A nanobody against a DUF2188 domain-containing protein

Our target is a DUF2188 domain-containing protein from candidate-phyla bacteria, possibly just one domain of it.

Target sequence: MIPKQVWVSPNEDGWKVKSAGADRATAIVETKAEAVELAREIAMNKKAELIVQNSDGEIGWRNSYGSDTFPPRG

Starting nanobody, numbered sequentially along the chain: EVQLVESGGGLVQAGESLRLSCAASGSIDSIAYMGWYRQPPGKQREGVAAIFNTGNEMYAESVKGRFAISKANAKNTVYLQMNSLRPEDTAVYYCKVFRRLRSYWGQGTQVTVSS

Predicted complex (target, then binder):
């Protein structure tokens, strides 16, 4: 079984949201906070693990959304 | 601030198609994604499809192969083509724009699929 992971990583001009194994980023945004919120929704939709890196590239935290989706914020 | 205008909902029979549209206006720079959510009767709102600022598309597993999201070059108008509709697709469908940490929601449009 292929694990489903969504990564939030620092990028040259902001923050990148990318599914594990994908060639391209799903989104690139200006702030970590925006990237995290976006990636959380993607992970909930895919029932995937969210992995968030710090600005130095080390993993800061992670969370799993292998159950039903959260209610939208809003 | 972002204003969203949805259209295209209605009552159809199973197997038929509908196309939803959502036009965004106002402060529309720096949109991270636009997408569609739905709230089935008695259930929590769930994501259906999204199109991101890189052009990437994402779909819920329950709609893959049947629904297609697209965005017009006139910009900030997103469409959801819903094919092979089933009774379980019955829900209020909401357009969403995510911009600068804020979520903007449309008023919702009812889609009802009878068997």
């Amino acid at each position: 079984m292929i694990p489903k992971q969504v990564w939030v990583s620092p990028n040259e001009d902001g923050w990148k949201v990318k599914s594990a194994g994908a060639d391209r980023a799903t989104a690139i945004v200006e702030t970590k906070a925006e990237a995290v919120e976006l990636a959380r929704e993607i992970a909930m939709n895919k029932k995937a693990e969210l992995i968030v890196q710090n600005s130095d590239g080390e993993i800061g935290w992670r969370n799993s959304y292998g159950s039903d989706t959260f209610p939208p914020r809003g | 601030e972002v204003q969203l205008v949805e259209s295209g909902g209605g009552l159809v029979q199973a197997g038929e198609s509908l196309r939803l549209s959502c036009a965004a206006s106002g402060s529309i720079d720096s949109i991270a994604y636009m997408g569609w959510y739905r709230q089935p009767p008695g259930k929590q709102r769930e994501g259906v499809a999204a199109i991101f600022n890189t052009g990437n598309e994402m779909y819920a597993e329950s709609v893959k192969g049947r629904f297609a999201i697209s965005k017009a070059n006139a910009k900030n108008t997103v469409y959801l083509q819903m094919n092979s509709l089933r009774p379980e697709d019955t829900a209020v469908y909401y357009c969403k724009v995510f911009r600068r940490l804020r979520s903007y929601w449309g008023q919702g449009t009812q889609v009802t699929v009878s068997s």

The site on the target combines a strand, Thr26 to Val29, with a helix whose exposed residues run from Ala33 to Asn45. It offers hydrophobic surface at Leu38 and Ile42, and negative charge at Glu30, Glu34, Glu37 and Glu41. Every structure and binding effect here is a computer prediction, with nothing measured. Each candidate is built on, and compared with, the best design so far, which we call the template.

Candidate 1. We evaluate M58Y and Y59S in CDR2, with K96N in CDR3. This binder is predicted to bind more weakly than the template. In the template, Met58 rests against the target's Ile42 and Lys46, Lys96 forms a salt bridge with its Glu41, and Tyr59 has no lasting contact. The candidate cannot be placed reliably, but losing a positive charge beside Glu41 is one plausible cost.

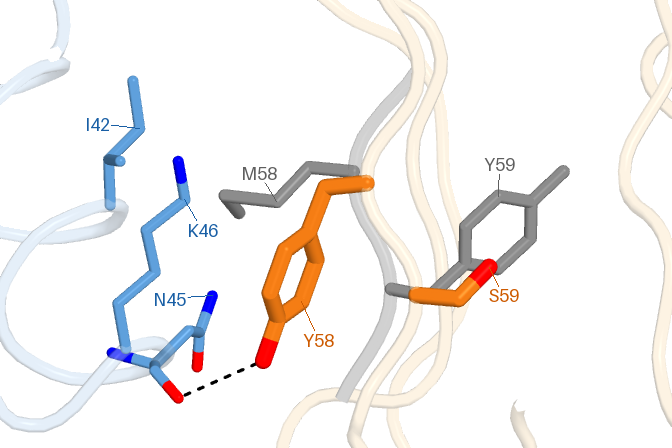
M58Y and Y59S with the target's Ile42, Asn45 and Lys46; close-ups show old side chains in gray, new ones in orange and target residues in blue. Each close-up shows one of several predicted models, with close polar atoms joined by dashes; the text follows the consensus of the predictions, so the two can differ.

Candidate 2. Here it is S30H in CDR1 and N56M in CDR2, and the result is a far tighter predicted binder. Ser30 only grazes the target's Glu34, whereas the larger His30 lies against its Glu30 and hydrogen-bonds to it. Met56 gives up the asparagine's hydrogen bond to the target's Ala25 backbone but stays against Thr26. Either replacement could be responsible, and both pass into the new template.

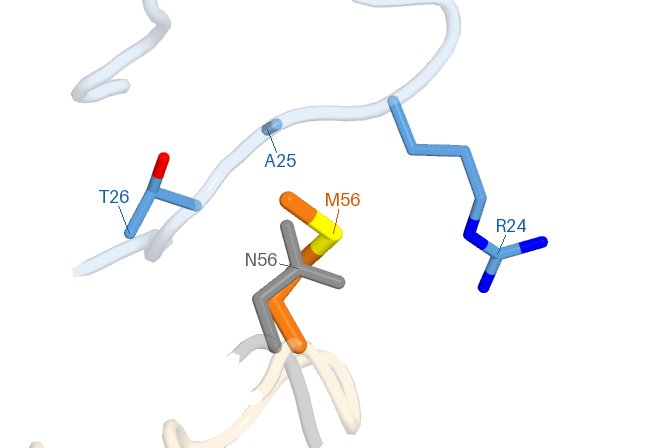
N56M with the target's Arg24, Ala25 and Thr26.

Candidate 3. We look at R99S and R100M in CDR3. The prediction is much reduced binding. The template's Arg99 only brushes the target's Glu34, but Arg100 forms a salt bridge with Glu30 and a backbone hydrogen bond to Glu34. No dependable model of the new complex emerges. Stripping positive charge from a loop that faces glutamates is a likely explanation.

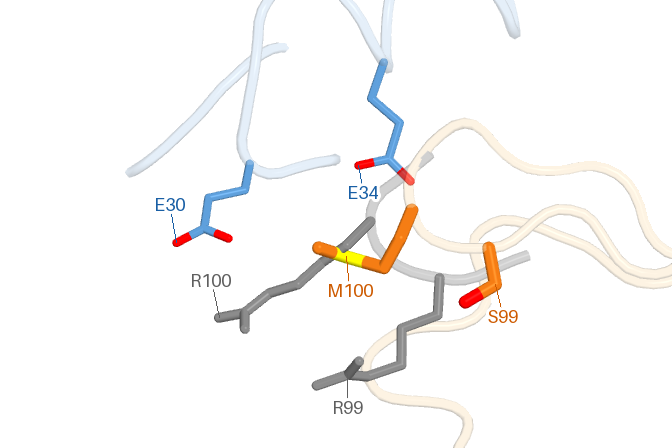
R99S and R100M with the target's Glu30 and Glu34.

Candidate 4. We evaluate R99P and L101Y, also in CDR3. This binder is expected to bind far more weakly. Leu101 sits on the target helix at Ala33, Glu34 and Glu37, while Arg99 is marginal. The candidate's placement is uncertain, so we can only suppose that proline constrains the loop or that tyrosine fits the leucine's spot poorly.

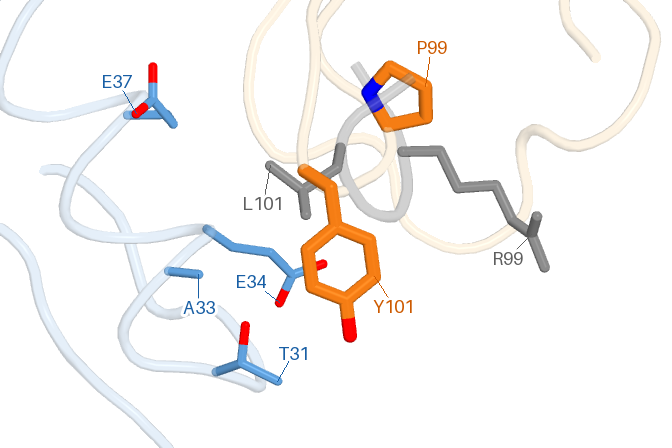
R99P and L101Y with the target's Thr31, Ala33, Glu34 and Glu37.

Candidate 5. Now it is A32L in CDR1, with R99S and R100A, giving a far looser predicted binder. The template's Ala32 lightly touches the target's Val29 and Glu34, and leucine may crowd that space. There is no trustworthy model to check, but as in candidate 3, removing Arg100 forfeits the salt bridge to the target's Glu30.

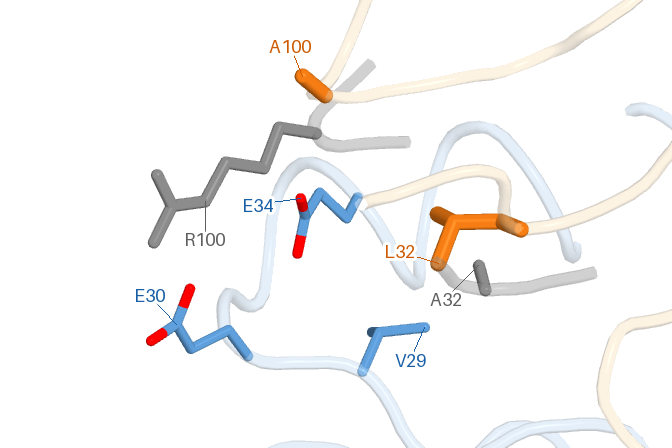
A32L and R100A with the target's Val29, Glu30 and Glu34.

Candidate 6. We look at N53I and M58Q in CDR2, with F98Y in CDR3. Predicted binding falls sharply, and the binder finds no clear position. Asn53 hydrogen-bonds to the backbone of the target's Ile28, which an isoleucine side chain cannot do. The other replacements add polar groups where Met58 meets the target's Ile42 and Lys46, and where Phe98 meets Glu34. Any of these could contribute.

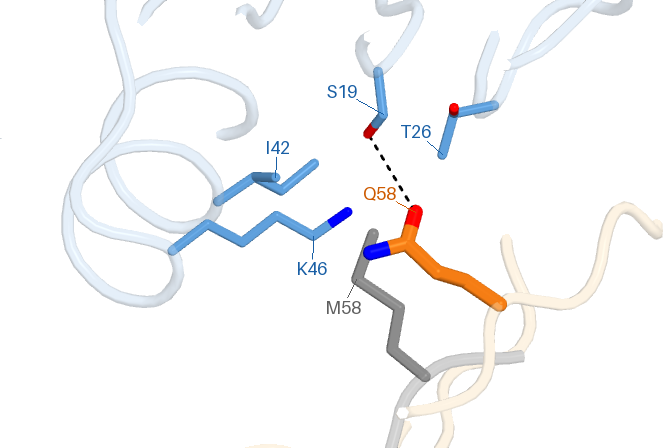
M58Q with the target's Ser19, Thr26, Ile42 and Lys46.

Candidate 7. We evaluate G55D in CDR2, with K96R and S103D in CDR3. This binder is predicted to bind more strongly. By this stage Lys96 only skims the target's Glu41, and arginine, with its longer reach, restores the salt bridge. Asp55 just reaches the target's Arg24, where glycine had no steady contact, and position 103 stays out of contact. Phe98 spreads onto the target's Glu37 and Leu38, Met58 shifts from Lys46 to Asn45, and Thr54 and Leu101 lose some packing. The salt bridge is an attractive explanation, though it is not isolated. All three replacements carry forward.

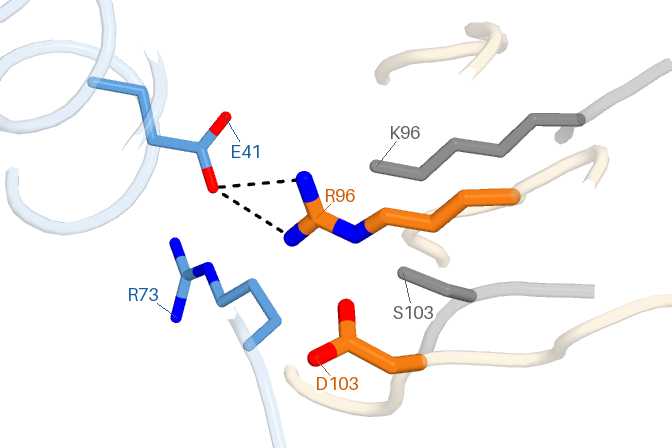
K96R and S103D with the target's Glu41 and Arg73.

Candidate 8. This time it is M58I in CDR2 and D103S in CDR3, and the binder is predicted to be looser. Met58 lies across the target's Ile42 and Asn45, while Ile58 retains only a faint touch on Asn45. Neither residue at 103 holds a contact, which suggests that the shorter, branched isoleucine cannot reach as methionine does.

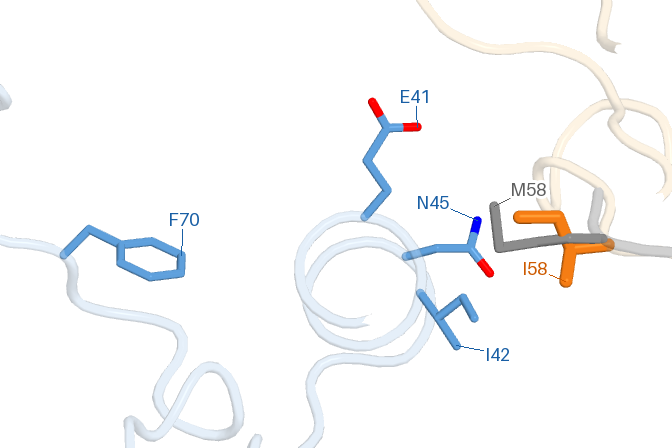
M58I with the target's Glu41, Ile42, Asn45 and Phe70.

Candidate 9. We look at F52D and D55Y in CDR2. The call is a large predicted loss of binding, with no reliable bound position. Phe52 spans the target's strand and helix, covering Thr26, Ala27 and Ile42, and a small charged aspartate probably suits that surface badly. Tyr55 also removes the negative charge near the target's Arg24.

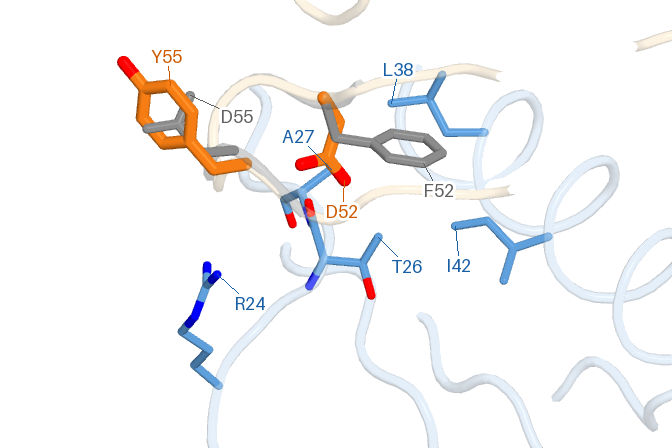
F52D and D55Y, laid onto the template's pose, with the target's Arg24, Thr26, Ala27, Leu38 and Ile42.

Candidate 10. We evaluate Y33R in CDR1 and T54E in CDR2. This binder is computed to bind far more weakly. Arg33 keeps the tyrosine's contact with the target's Leu38 and even adds a salt bridge to Glu41. Glu54 lies along the target strand and keeps a backbone bond to Arg24, but loses the threonine's hydrogen bonds to the Ala25 and Thr26 backbone. Phe98 also comes away from the target's Glu34 and Glu37. These losses seem to outweigh the added salt bridge.

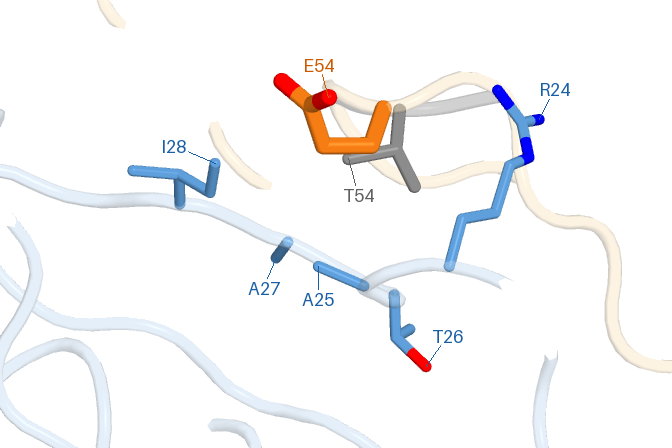
T54E with the target's Arg24, Ala25, Thr26, Ala27 and Ile28.

Candidate 11. Next it is R96I and F98W in CDR3, making a much looser predicted binder. Ile96 loses the salt bridge to the target's Glu41, and Trp98 touches Glu34 but lets go of Glu37 and Leu38. The binder's His30 and framework Tyr37 also lose their hydrogen bonds to the target's Glu30 and Glu41. Some new packing appears, including Tyr37 on the target's Phe70, but apparently does not compensate.

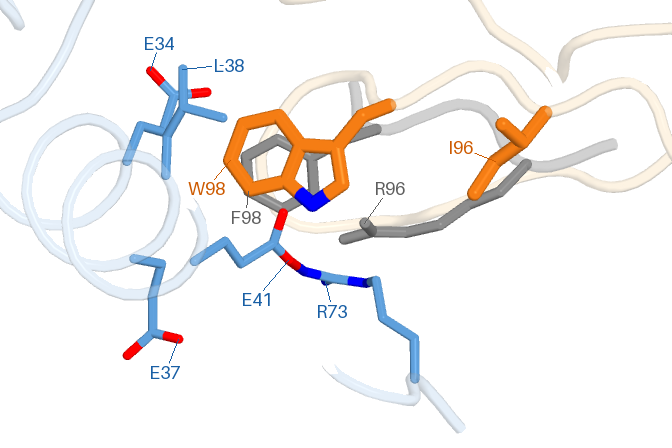
R96I and F98W with the target's Glu34, Glu37, Leu38, Glu41 and Arg73.

Candidate 12. We look at A32F in CDR1, with N53S and M58N in CDR2. Predicted binding is greatly reduced, and the modelled complex is too uncertain to read. Phenylalanine may be too large where Ala32 grazes the target's Val29 and Leu38. Serine may fall short of the target's Ile28 backbone, and asparagine offers less hydrophobic surface than Met58 to Ile42 and Asn45.

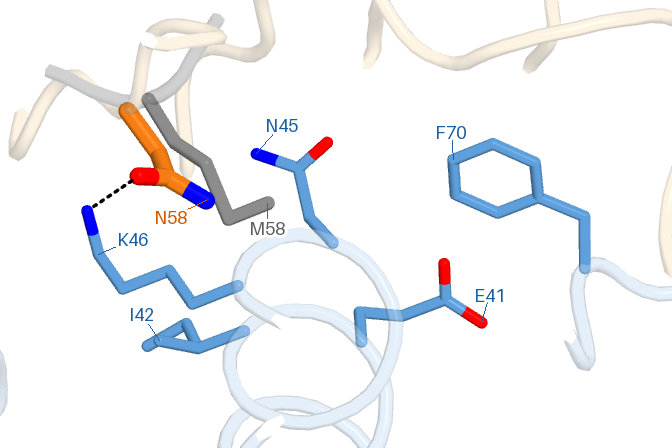
M58N with the target's Glu41, Ile42, Asn45, Lys46 and Phe70.

Candidate 13. We evaluate Y33Q in CDR1, with E57P and Y59F in CDR2. This binder is predicted to bind more strongly. The template's Tyr33 rests on the target's Leu38 but no longer bonds to Glu41, as it did at the start; Gln33 does both. Met58 also gains contact with Glu41. Position 57 stays clear of the target, and Phe59 keeps the tyrosine's backbone hydrogen bond to the target's Asn45. The glutamine's amide may explain the gain, although proline could help by stiffening the loop. This becomes the template.

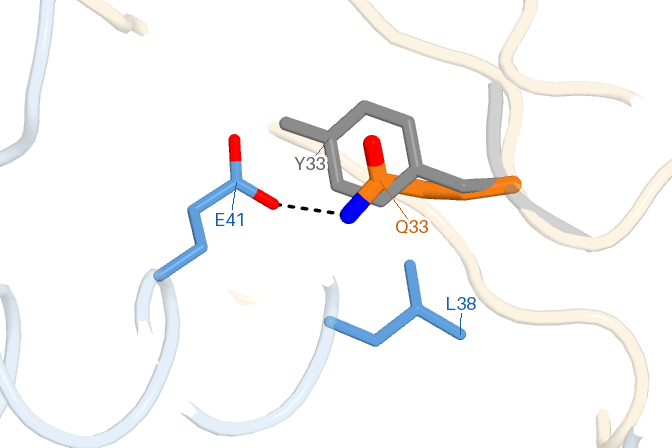
Y33Q with the target's Leu38 and Glu41.

Candidate 14. Here it is F98W and R100P in CDR3, and the predicted binder is far looser, with no settled position. Tryptophan is bulkier than Phe98, which fits against the target's Glu34, Glu37 and Leu38. Proline lacks both the charge that Arg100 presents to the target's Glu30 and a backbone NH, which may matter for the bond to Glu34.

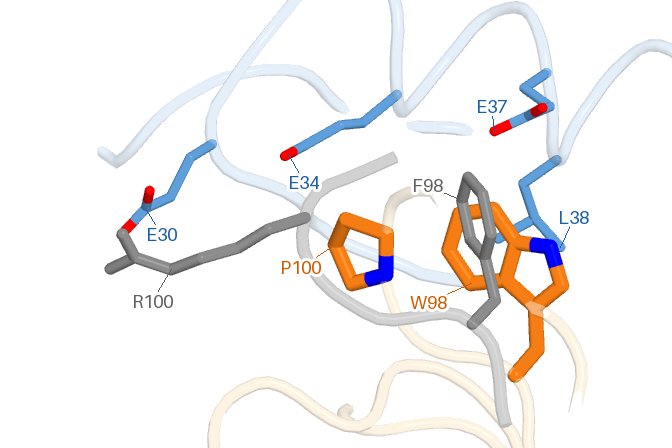
F98W and R100P with the target's Glu30, Glu34, Glu37 and Leu38.

Candidate 15. We look at F59I in CDR2, with F98V and L101Y in CDR3. The prediction is a steep drop in binding. Ile59 preserves the backbone bond to the target's Asn45. Val98, however, loses the phenylalanine's hold on the helix, and Tyr101 merely brushes the target's Glu34, where leucine covers Ala33 and Glu34. Lost CDR3 packing is the likeliest cause.

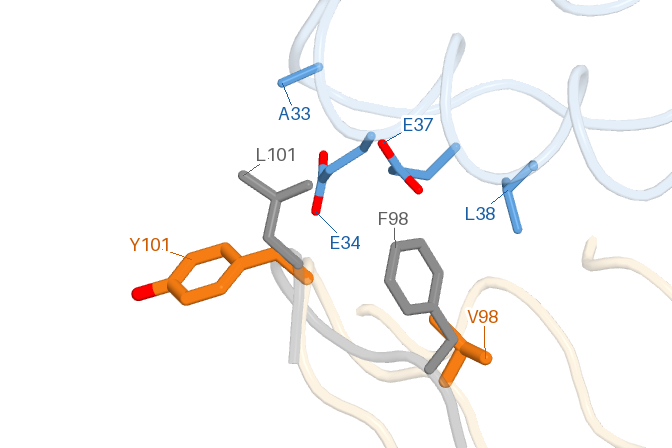
F98V and L101Y with the target's Ala33, Glu34, Glu37 and Leu38.

Candidate 16. We evaluate N53M, M58V and F59T in CDR2. This binder is expected to bind far more weakly, and cannot be placed with confidence. Methionine cannot reproduce the Asn53 hydrogen bond to the target's Ile28, and valine is probably too short to cover Glu41, Ile42 and Asn45 as Met58 does. Position 59 bonds through its backbone, so it may matter less.

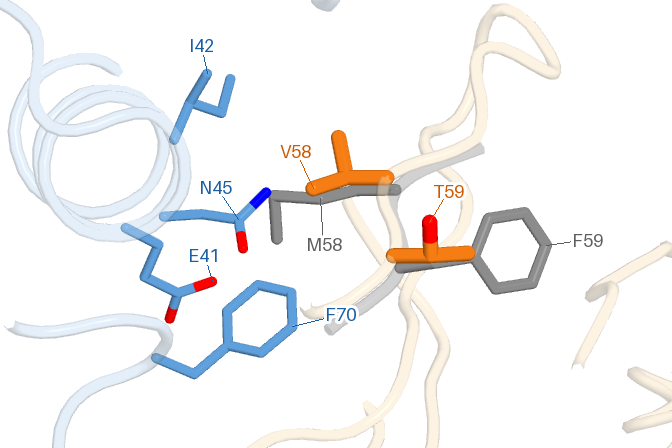
M58V and F59T with the target's Glu41, Ile42, Asn45 and Phe70.

The best design overall is candidate 13, which carries S30H, Y33Q, G55D, N56M, E57P, Y59F, K96R and S103D. It has a confidently modelled interface and is predicted to bind far more strongly than the starting nanobody.

Final sequence: EVQLVESGGGLVQAGESLRLSCAASGSIDHIAQMGWYRQPPGKQREGVAAIFNTDMPMFAESVKGRFAISKANAKNTVYLQMNSLRPEDTAVYYCRVFRRLRDYWGQGTQVTVSS

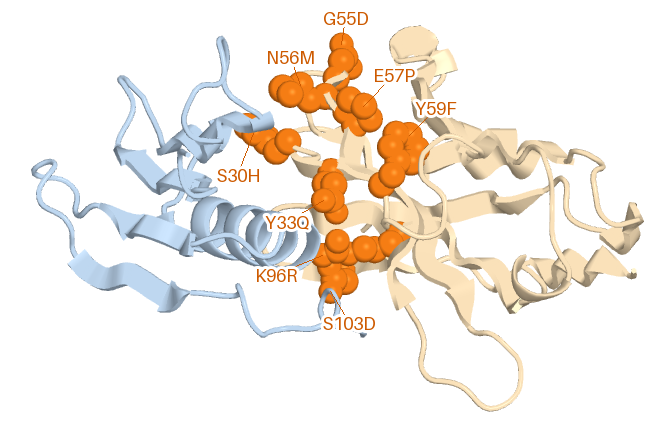
The final complex, with the target in pale blue, the binder in pale orange and side chains that differ from the start as orange spheres.

So what does this target want? Since the replacements come in groups, the lessons for single positions are inferences. The predictions favor positive charges and hydrogen-bond donors facing its glutamates: the binder's His30 and Arg100 for Glu30, and Gln33, Tyr37 and Arg96 for Glu41. Along the target strand, they favor compact polar side chains, Asn53 and Thr54, that bond to exposed backbone, with Met56 packing alongside. For shape, they favor Phe52 between strand and helix, and a long, flexible Met58, an aromatic Phe98 and an aliphatic Leu101 against the helix.

The predictions disfavor candidates that remove the positive charge at binder positions 96 or 100, enlarge Ala32, put an acid at 52 or 54, or replace Asn53, Met58, Phe98 or Leu101 with the alternatives tried. Even an extra salt bridge appears to be a poor trade when backbone hydrogen bonds and helix packing are lost along the way.